The target is a predicted DNA-binding protein of the MmcQ/YjbR family, from the Terrabacteria group.

Target sequence: MTEKRDWSEVRDAVREFALGLPGAVEEFPWGECVIKVNKKIFVFLGVGDGSHPPAVTVKLTDADAHAHALSMPGARPAGYGLGKSGWVWLPLDEEGAPPAALLCDWAEESYRVVAPKRLVTELDSAALPGEGEGG

Starting minibinder sequence: PPGYSAFDALDLAERYHDGEKQGRPEAAAELRSLVEAGLVDDQFFEFMENIIAEVPSAEDKEMLESFRDLARRLRAAQ

In silico complex, binder last:
């Protein structure tokens, strides 16, 4: 009955997923976790210690993904002009906040927008494990 | 300092650029305190370069560049 208050687990899941993408590294400017590929940020994860509203910020240039993200509770175009470039700020402590799986999908979409093509190709190659092992 | 994030830098940049009569000197003083606290480091500048590259308008870039240049000057004066 406290699922909607479990933002730290969601944030950690997104962080772990994003760091698993080819060439991803994290840094902590002013304590804010940012995840970068080829020196470019593709996910902002915030400070994570409860001192700021917990949020995930990702770059979504596909119109459907962008509109979907903006439909989430409390979501806004990122400030400072970043929203014009496709960045969406997604609070994690709202009722109805996106589940980790959806946020991870959006982190991967952001990665695909930001990363050099060679690393996106590497990601796509890793994603072809013989589809539908079917079990 | 507790309670700061990288996006607080961008709020501070906006206050510096667009501040009311008292807002600009207060924003500059706050940035100076952060410089003195060692929070304006190489990761901060790389973060600022990332943001500047991502904003689409020349006006927004110039606002952020002005703030970054102030931060650079304040750090150099240390």
């Amino acid at each position: 009955m406290t699922e909607k208050r479990d933002w730290s687990e969601v944030r950690d899941a997104v962080r772990e997923f994003a760091l698993g993408l080819p060439g991803a590294v994290e840094e902590f400017p002013w304590g804010e976790c940012v995840i970068k590929v080829n020196k470019k940020i593709f996910v902002f994860l915030g400070v994570g210690d409860g001192s700021h509203p917990p949020a995930v910020t990702v770059k979504l240039t596909d119109a459907d993904a962008h509109a979907h993200a903006l439909s989430m509770p409390g979501a806004r175009p990122a400030g400072y002009g970043l929203g014009k470039s496709g960045w969406v700020w997604l609070p994690l402590d709202e009722e109805g906040a996106p589940p980790a799986a959806l946020l991870c999908d959006w982190a991967e979409e952001s990665y695909r927008v930001v990363a050099p093509k060679r690393l996106v190709t590497e990601l796509d190659s890793a994603a072809l494990p013989g589809e539908g092992e079917g079990g | 300092p507790p309670g700061y994030s990288a996006f607080d830098a961008l709020d501070l940049a906006e206050r510096y650029h667009d501040g009311e009569k008292q807002g600009r000197p207060e924003a500059a003083a706050e940035l100076r305190s952060l410089v003195e606290a060692g929070l304006v480091d190489d990761q901060f500048f790389e973060f600022m370069e990332n943001i500047i590259a991502e904003v689409p308008s020349a006006e927004d870039k110039e606002m952020l560049e002005s703030f970054r240049d102030l931060a650079r000057r304040l750090r150099a004066a240390q």

All structures and outcomes here are computed predictions, and none has been measured in an experiment.

Q: What follows from changing the binder's D to R at position 18 and N to L at position 50? D18 has no steady target contact, while N50, in helix 3, rests against target I41 and hydrogen-bonds to the backbone of K39 and I41.

A: The pair is predicted to be strongly deleterious, so the starting design remains the reference, the best design so far. L50 touches target K36 and I41, but its side chain cannot hydrogen-bond, and binder D11 loses its bonds to target Y80. These losses may contribute, though neither substitution is tested alone.

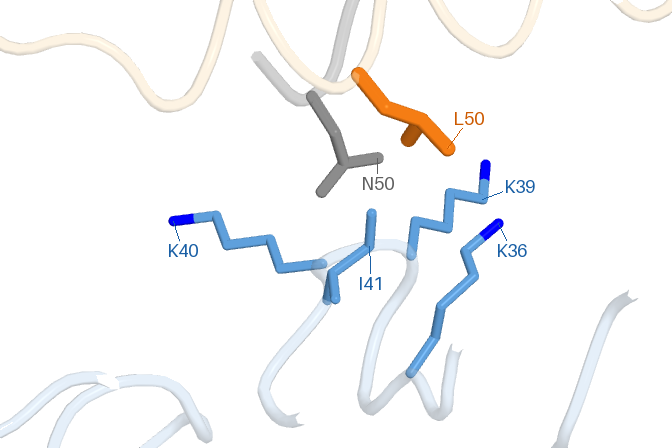
N to L at position 50 beside target K36, K39, K40 and I41, with the old side chain gray, the new one orange and target residues blue. These views use one predicted model apiece and draw its polar contacts as dashes; the text goes by what most predictions agree on, which may be fewer bonds.

Q: How does the binder fare with F to W at position 47 and N to D at position 50? F47 lies against target P29, I41 and F44, one helical turn from N50 and its backbone bonds.

A: This trial is predicted to be strongly deleterious. The binder cannot be placed reliably, so its new contacts are unknown. Tryptophan may be too bulky here, and aspartate lacks asparagine's hydrogen-bond donor.

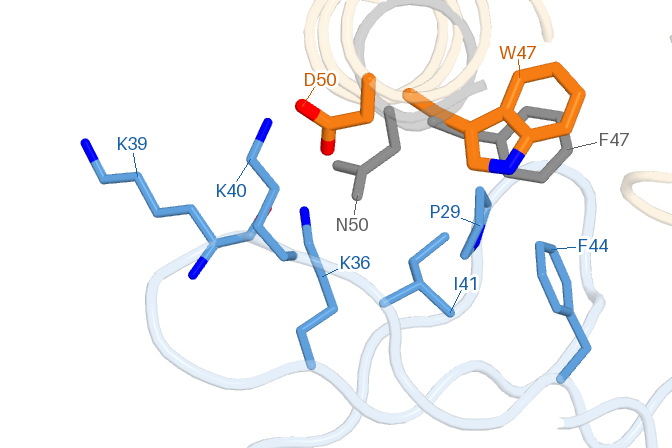
F to W at position 47 and N to D at position 50, near target P29, K39, I41 and F44.

Q: What about L to F at position 64 alone? This helix 4 leucine makes no steady contact with the target.

A: The substitution is predicted to be beneficial and enters the reference. F64 just grazes target Y80, while binder D11 loses a backbone hydrogen bond to that residue. The larger ring may improve packing around Y80, although so light a contact explains little.

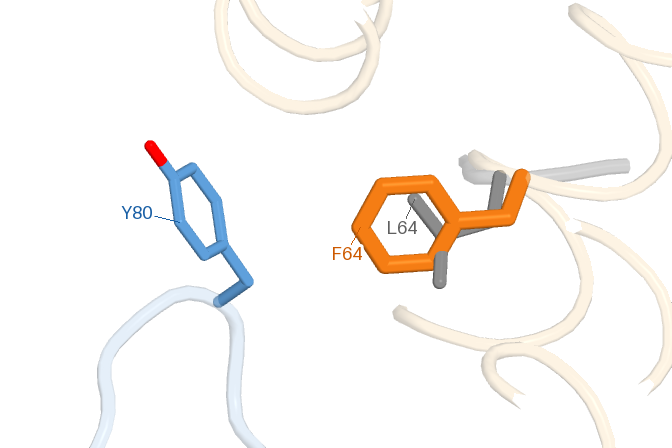
L to F at position 64, with target Y80.

Q: What happens in helix 1 with F to E at position 7 and E to Y at position 14? F7 contacts target E32, F44 and Y80, with a backbone hydrogen bond to Y80, and E14 also touches Y80.

A: Together they are predicted to be neutral, and the reference stands. Both new residues lie against target Y80. The tyrosine may make up for the packing lost at position 7.

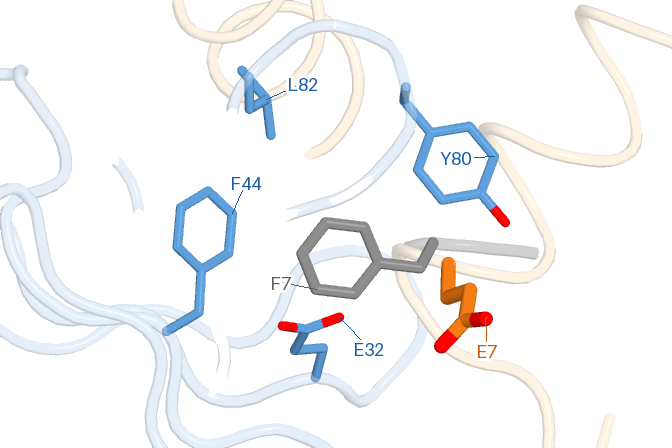
F to E at position 7, with target E32, F44, Y80 and L82.

Q: What is the effect of A to I at position 13 with L to E at position 39? A13 has no steady target contact, whereas the loop residue L39 meets target W30 through packing and a backbone hydrogen bond.

A: The effect is predicted to be strongly deleterious, and no dependable binding arrangement emerges. A charge beside the largely nonpolar W30 ring could be costly, or isoleucine could crowd the binder's own fold.

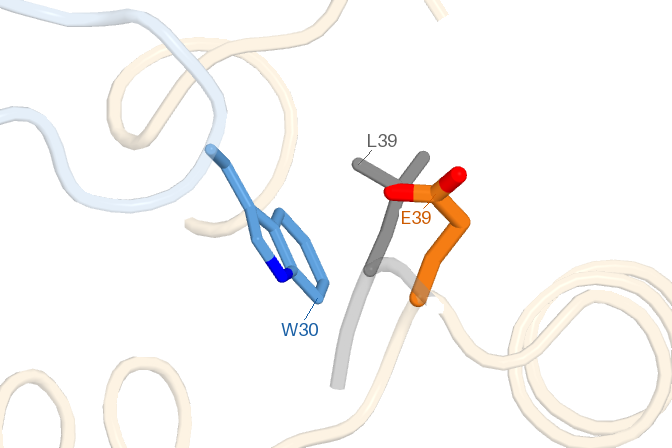
L to E at position 39, with target W30.

Q: How do G to Q at position 3 and S to F at position 5 affect the binder's opening loop? G3 only brushes target H52, and S5 sits against it.

A: They are predicted to be deleterious. F5 contacts target E32, V47 and H52 and bonds backbone to backbone with W30, but Q3 has no steady contact and binder D8 loses its hydrogen bond to H52. The added packing may come at the expense of the fit around H52.

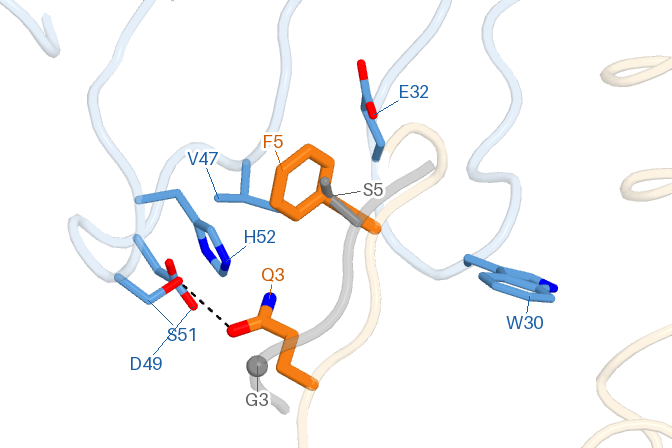
G to Q at position 3 and S to F at position 5, near target W30, E32, V47 and H52.

Q: What comes of combining S to T at position 5, F to E at position 7, Q to E at position 43 and N to D at position 50? S5 touches target H52, and F7 touches target E32, F44 and Y80. Q43 contacts target E27 and P29 and bonds to the F28 backbone, as N50 does to those of target K39 and I41.

A: The combination is predicted to be strongly deleterious, leaving the binder's placement uncertain. Repulsion is a plausible cause, since new acids replace residues beside target E27 and E32.

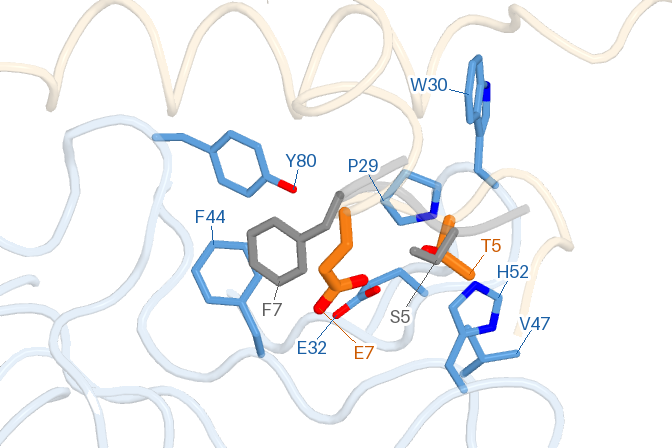
S to T at position 5 and F to E at position 7, overlaid on the reference pose near target E32, F44, H52 and Y80.

Q: What if the binder takes K to G at position 21 and N to Q at position 50? K21 is a loop residue without steady target contact, and N50 bonds to the target backbone at K39 and I41.

A: Predicted to be beneficial, both substitutions join the reference. Q50 keeps the bond to target I41 and lies against K40 and I41. A longer amide may suit this stretch by adding packing while still bonding, though glycine's share is unknown.

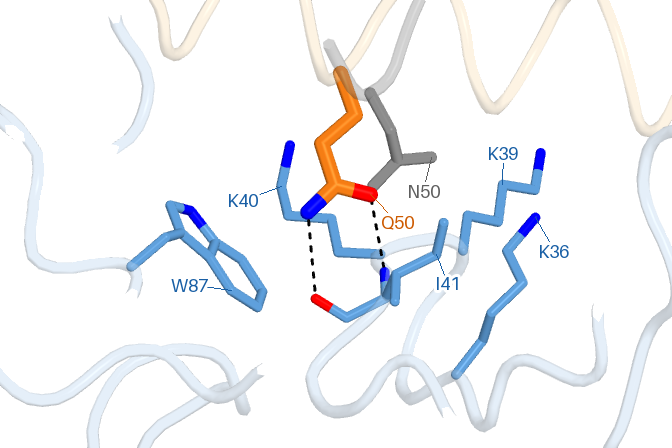
N to Q at position 50, with target K36, K39, K40, I41 and W87.

Q: What does S to T at position 5 do by itself? S5 now contacts target E32 and H52.

A: On its own, it is predicted to be deleterious. T5 touches target V47 and H52, and neither it nor binder A6 retains packing against E32. Other contacts form nearby, so the contacts offer no clear explanation.

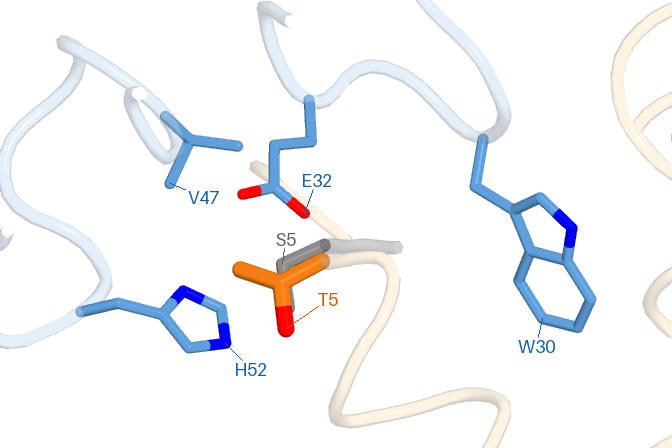
S to T at position 5, with target W30, E32, V47 and H52.

Q: How about A to L at position 6, D to T at position 8, L to F at position 31 and F to L at position 47? A6 touches and hydrogen-bonds to target E32, as D8 does to target H52. L31 has no steady contact, and F47 rests on target I41 and F44.

A: This set is predicted to be strongly deleterious. L6 keeps its backbone bond and reaches target F44, and F31 meets target W30, but T8 loses contact and L47 hardly reaches target I41. Thinner packing at position 47 and the missing H52 bond may outweigh the gains.

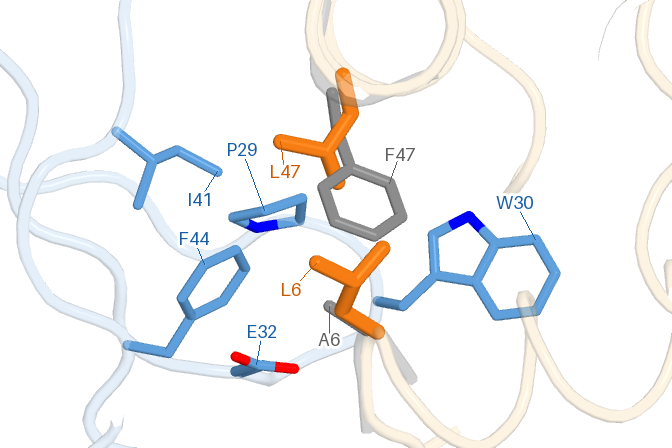
A to L at position 6 and F to L at position 47, near target W30, E32, I41 and F44.

Q: What results from L to F at position 31, Q to I at position 43, E to Q at position 46 and F to L at position 64? L31 lacks steady contact, while Q43 touches target E27 and P29 and bonds to the F28 backbone. E46 forms a salt bridge with target K36, near E27 and K39, and F64 contacts target Y80.

A: The result is predicted to be strongly deleterious. F31 reaches target W30, I43 keeps the packing without the bond, Q46 hydrogen-bonds to target K36, and L64 loses target Y80. Undoing the earlier gain at position 64 probably contributes.

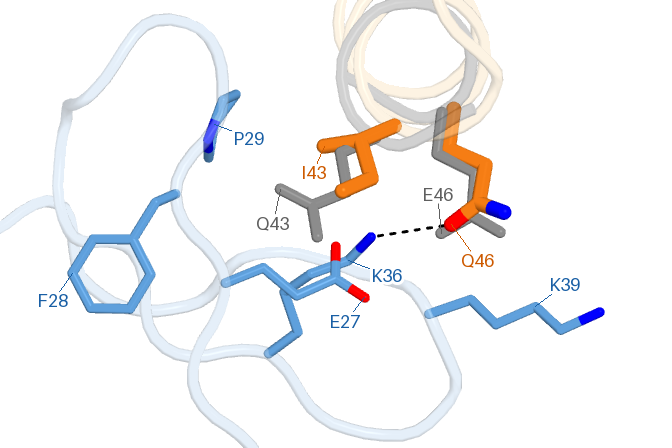
Q to I at position 43 and E to Q at position 46, near target E27, F28, P29 and K36.

Q: How does D to L at position 11 compare with the reference? D11, in helix 1, lies against target Y80.

A: It is predicted to be neutral and is not kept. L11 only skims Y80, while binder E14 gains a hydrogen bond to it and binder M63 settles against it, perhaps compensating.

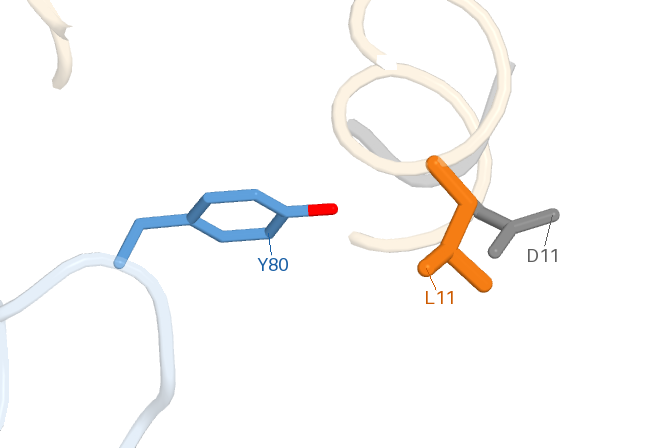
D to L at position 11, with target Y80.

Q: What follows from E to H at position 14, L to H at position 39, E to A at position 46 and Q to G at position 50? E14 touches target Y80, and L39 has a backbone bond to target W30. E46 pairs with target K36 close to E27, and Q50 engages target K40 and I41.

A: Overall the trial is predicted to be neutral, leaving the reference unchanged. The histidines preserve the old contacts, A46 grazes target E27 and K36, and G50 has no steady contact. Relief of repulsion from E27 may offset the lost bonds.

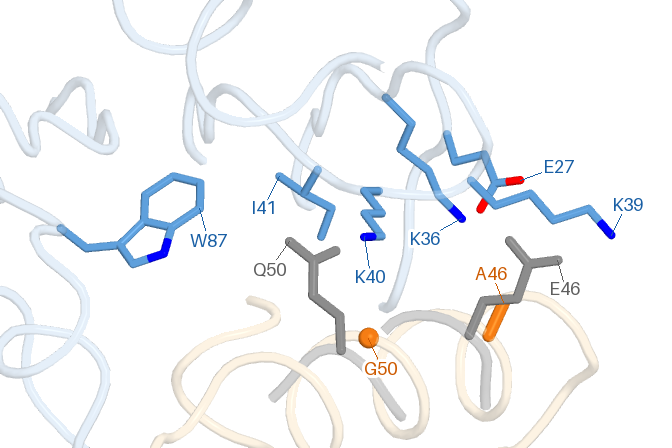
E to A at position 46 and Q to G at position 50, near target E27, K36, K40 and I41.

Q: What about D to N at position 8, L to E at position 34, F to Y at position 44 and E to W at position 46? D8 bonds to target H52, binder L34 and F44 both touch target W30, and E46 pairs with target K36.

A: These substitutions are predicted to be strongly deleterious, with no trustworthy model of the complex. Charge near W30 or bulk near K36 could be responsible, but their effects cannot be separated.

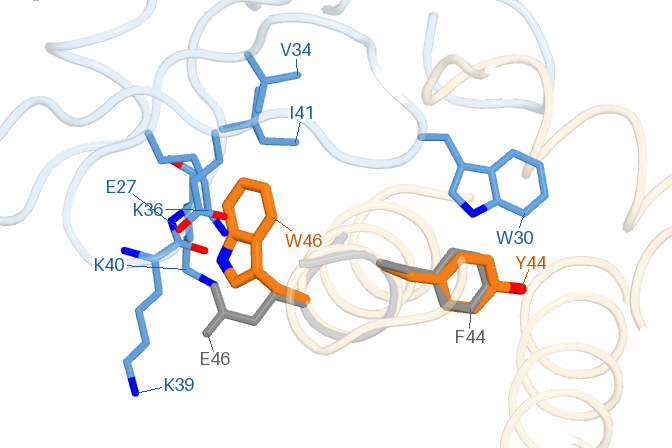
E to W at position 46 and F to Y at position 44, overlaid on the reference pose near target E27, W30, K36 and K39.

Q: How does the binder respond to S to T at position 5, A to L at position 9, D to N at position 41 and D to H at position 60? S5 contacts target E32 and H52, and A9 contacts target W30. D41 has no steady contact, and D60, in helix 4, just reaches target Y80 and G81.

A: The group is predicted to be beneficial and becomes the new reference. T5 keeps serine's contacts, L9 rests on W30, H60 sits against Y80 and G81, and N41 still lacks steady contact. Binder Y4 also gains a backbone bond to W30. Since threonine alone is unfavorable, the gain plausibly comes from the other substitutions, perhaps through fuller coverage of the two aromatic rings.

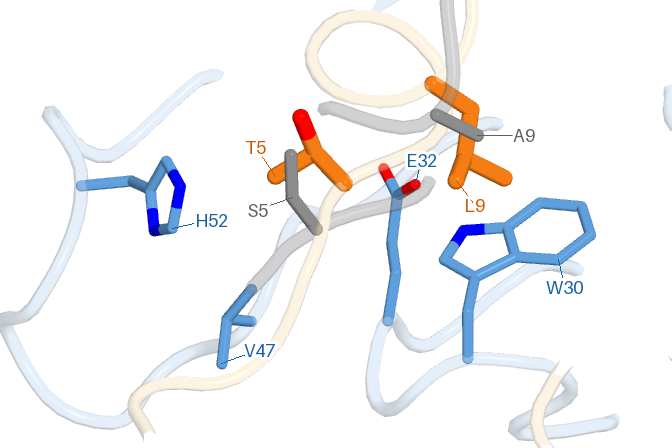
S to T at position 5 and A to L at position 9, near target W30, E32, V47 and H52.

Q: What is the effect of F to V at position 44? The binder's F44, in helix 3, now makes only light contact with target W30.

A: Valine is predicted to be deleterious here. It contacts target P29 and W30, yet binder Y4 loses its backbone bond to W30. The phenylalanine may help shape the binder around W30 despite little direct contact.

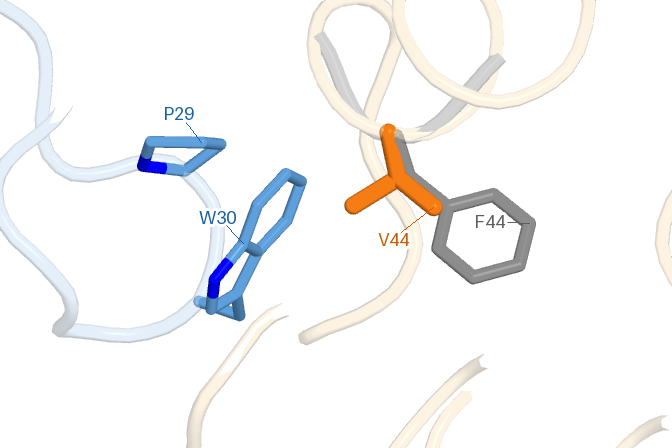
F to V at position 44, with target P29 and W30.

Q: What happens with T to S at position 5 and Q to D at position 43? T5 touches target E32 and H52, and Q43 touches target P29.

A: The pair is predicted to be neutral and is not adopted. S5 makes only glancing contacts. D43 forms a salt bridge with target K36 but also sits near target E27, so attraction and repulsion may cancel.

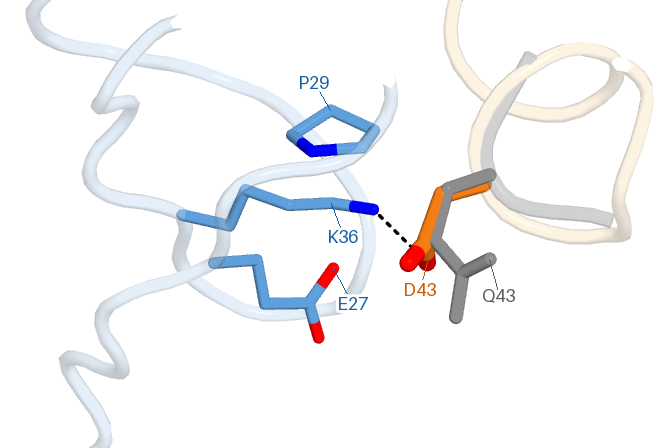
Q to D at position 43, with target E27, P29 and K36.

Q: Which design is best overall?

A: It carries S to T at position 5, A to L at position 9, K to G at position 21, D to N at position 41, N to Q at position 50, D to H at position 60 and L to F at position 64. Its interface is modelled with confidence and predicted to be far better than the starting one.

Final sequence: PPGYTAFDLLDLAERYHDGEGQGRPEAAAELRSLVEAGLVNDQFFEFMEQIIAEVPSAEHKEMFESFRDLARRLRAAQ

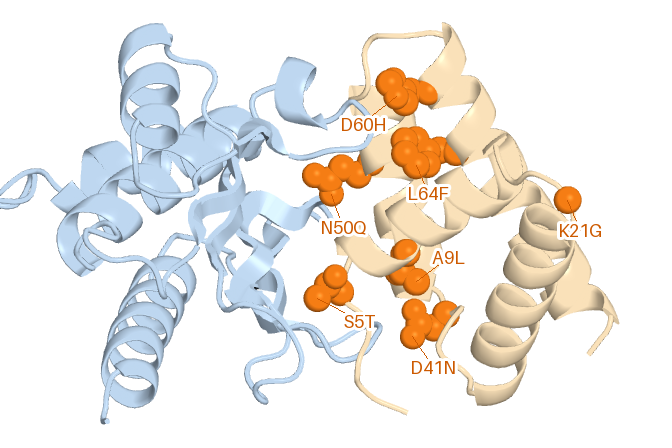
The final complex, with the target pale blue, the binder pale orange and side chains that differ from the start as orange spheres.

Q: What does this target want from a binder?

A: The predictions favor close packing around two of the target's aromatic residues. Binder Y4, A6 and L9 cover W30, while binder F7, L10, D11, E14 and H60 surround Y80. Phenylalanine is preferred to valine at binder position 44 and to leucine at position 64, each tested alone. Binder F47 covers target W30, I41 and F44, and both replacements fare poorly, though only tested alongside other substitutions.

Polar side chains complete the modelled interface: D8 bonds to target H52, Q50 bonds to the target I41 backbone, and E46 and E54 pair with target K36 and K59. An amide appears to suit position 50 better than leucine or aspartate, although one neutral combination does without both Q50 and E46.

The predictions argue against designs that put acids at positions 34 or 39 near target W30, or several new acids across the interface, though this evidence comes from combined substitutions. They also favor judging a substitution in context, since threonine at position 5 is deleterious alone yet present in the best design.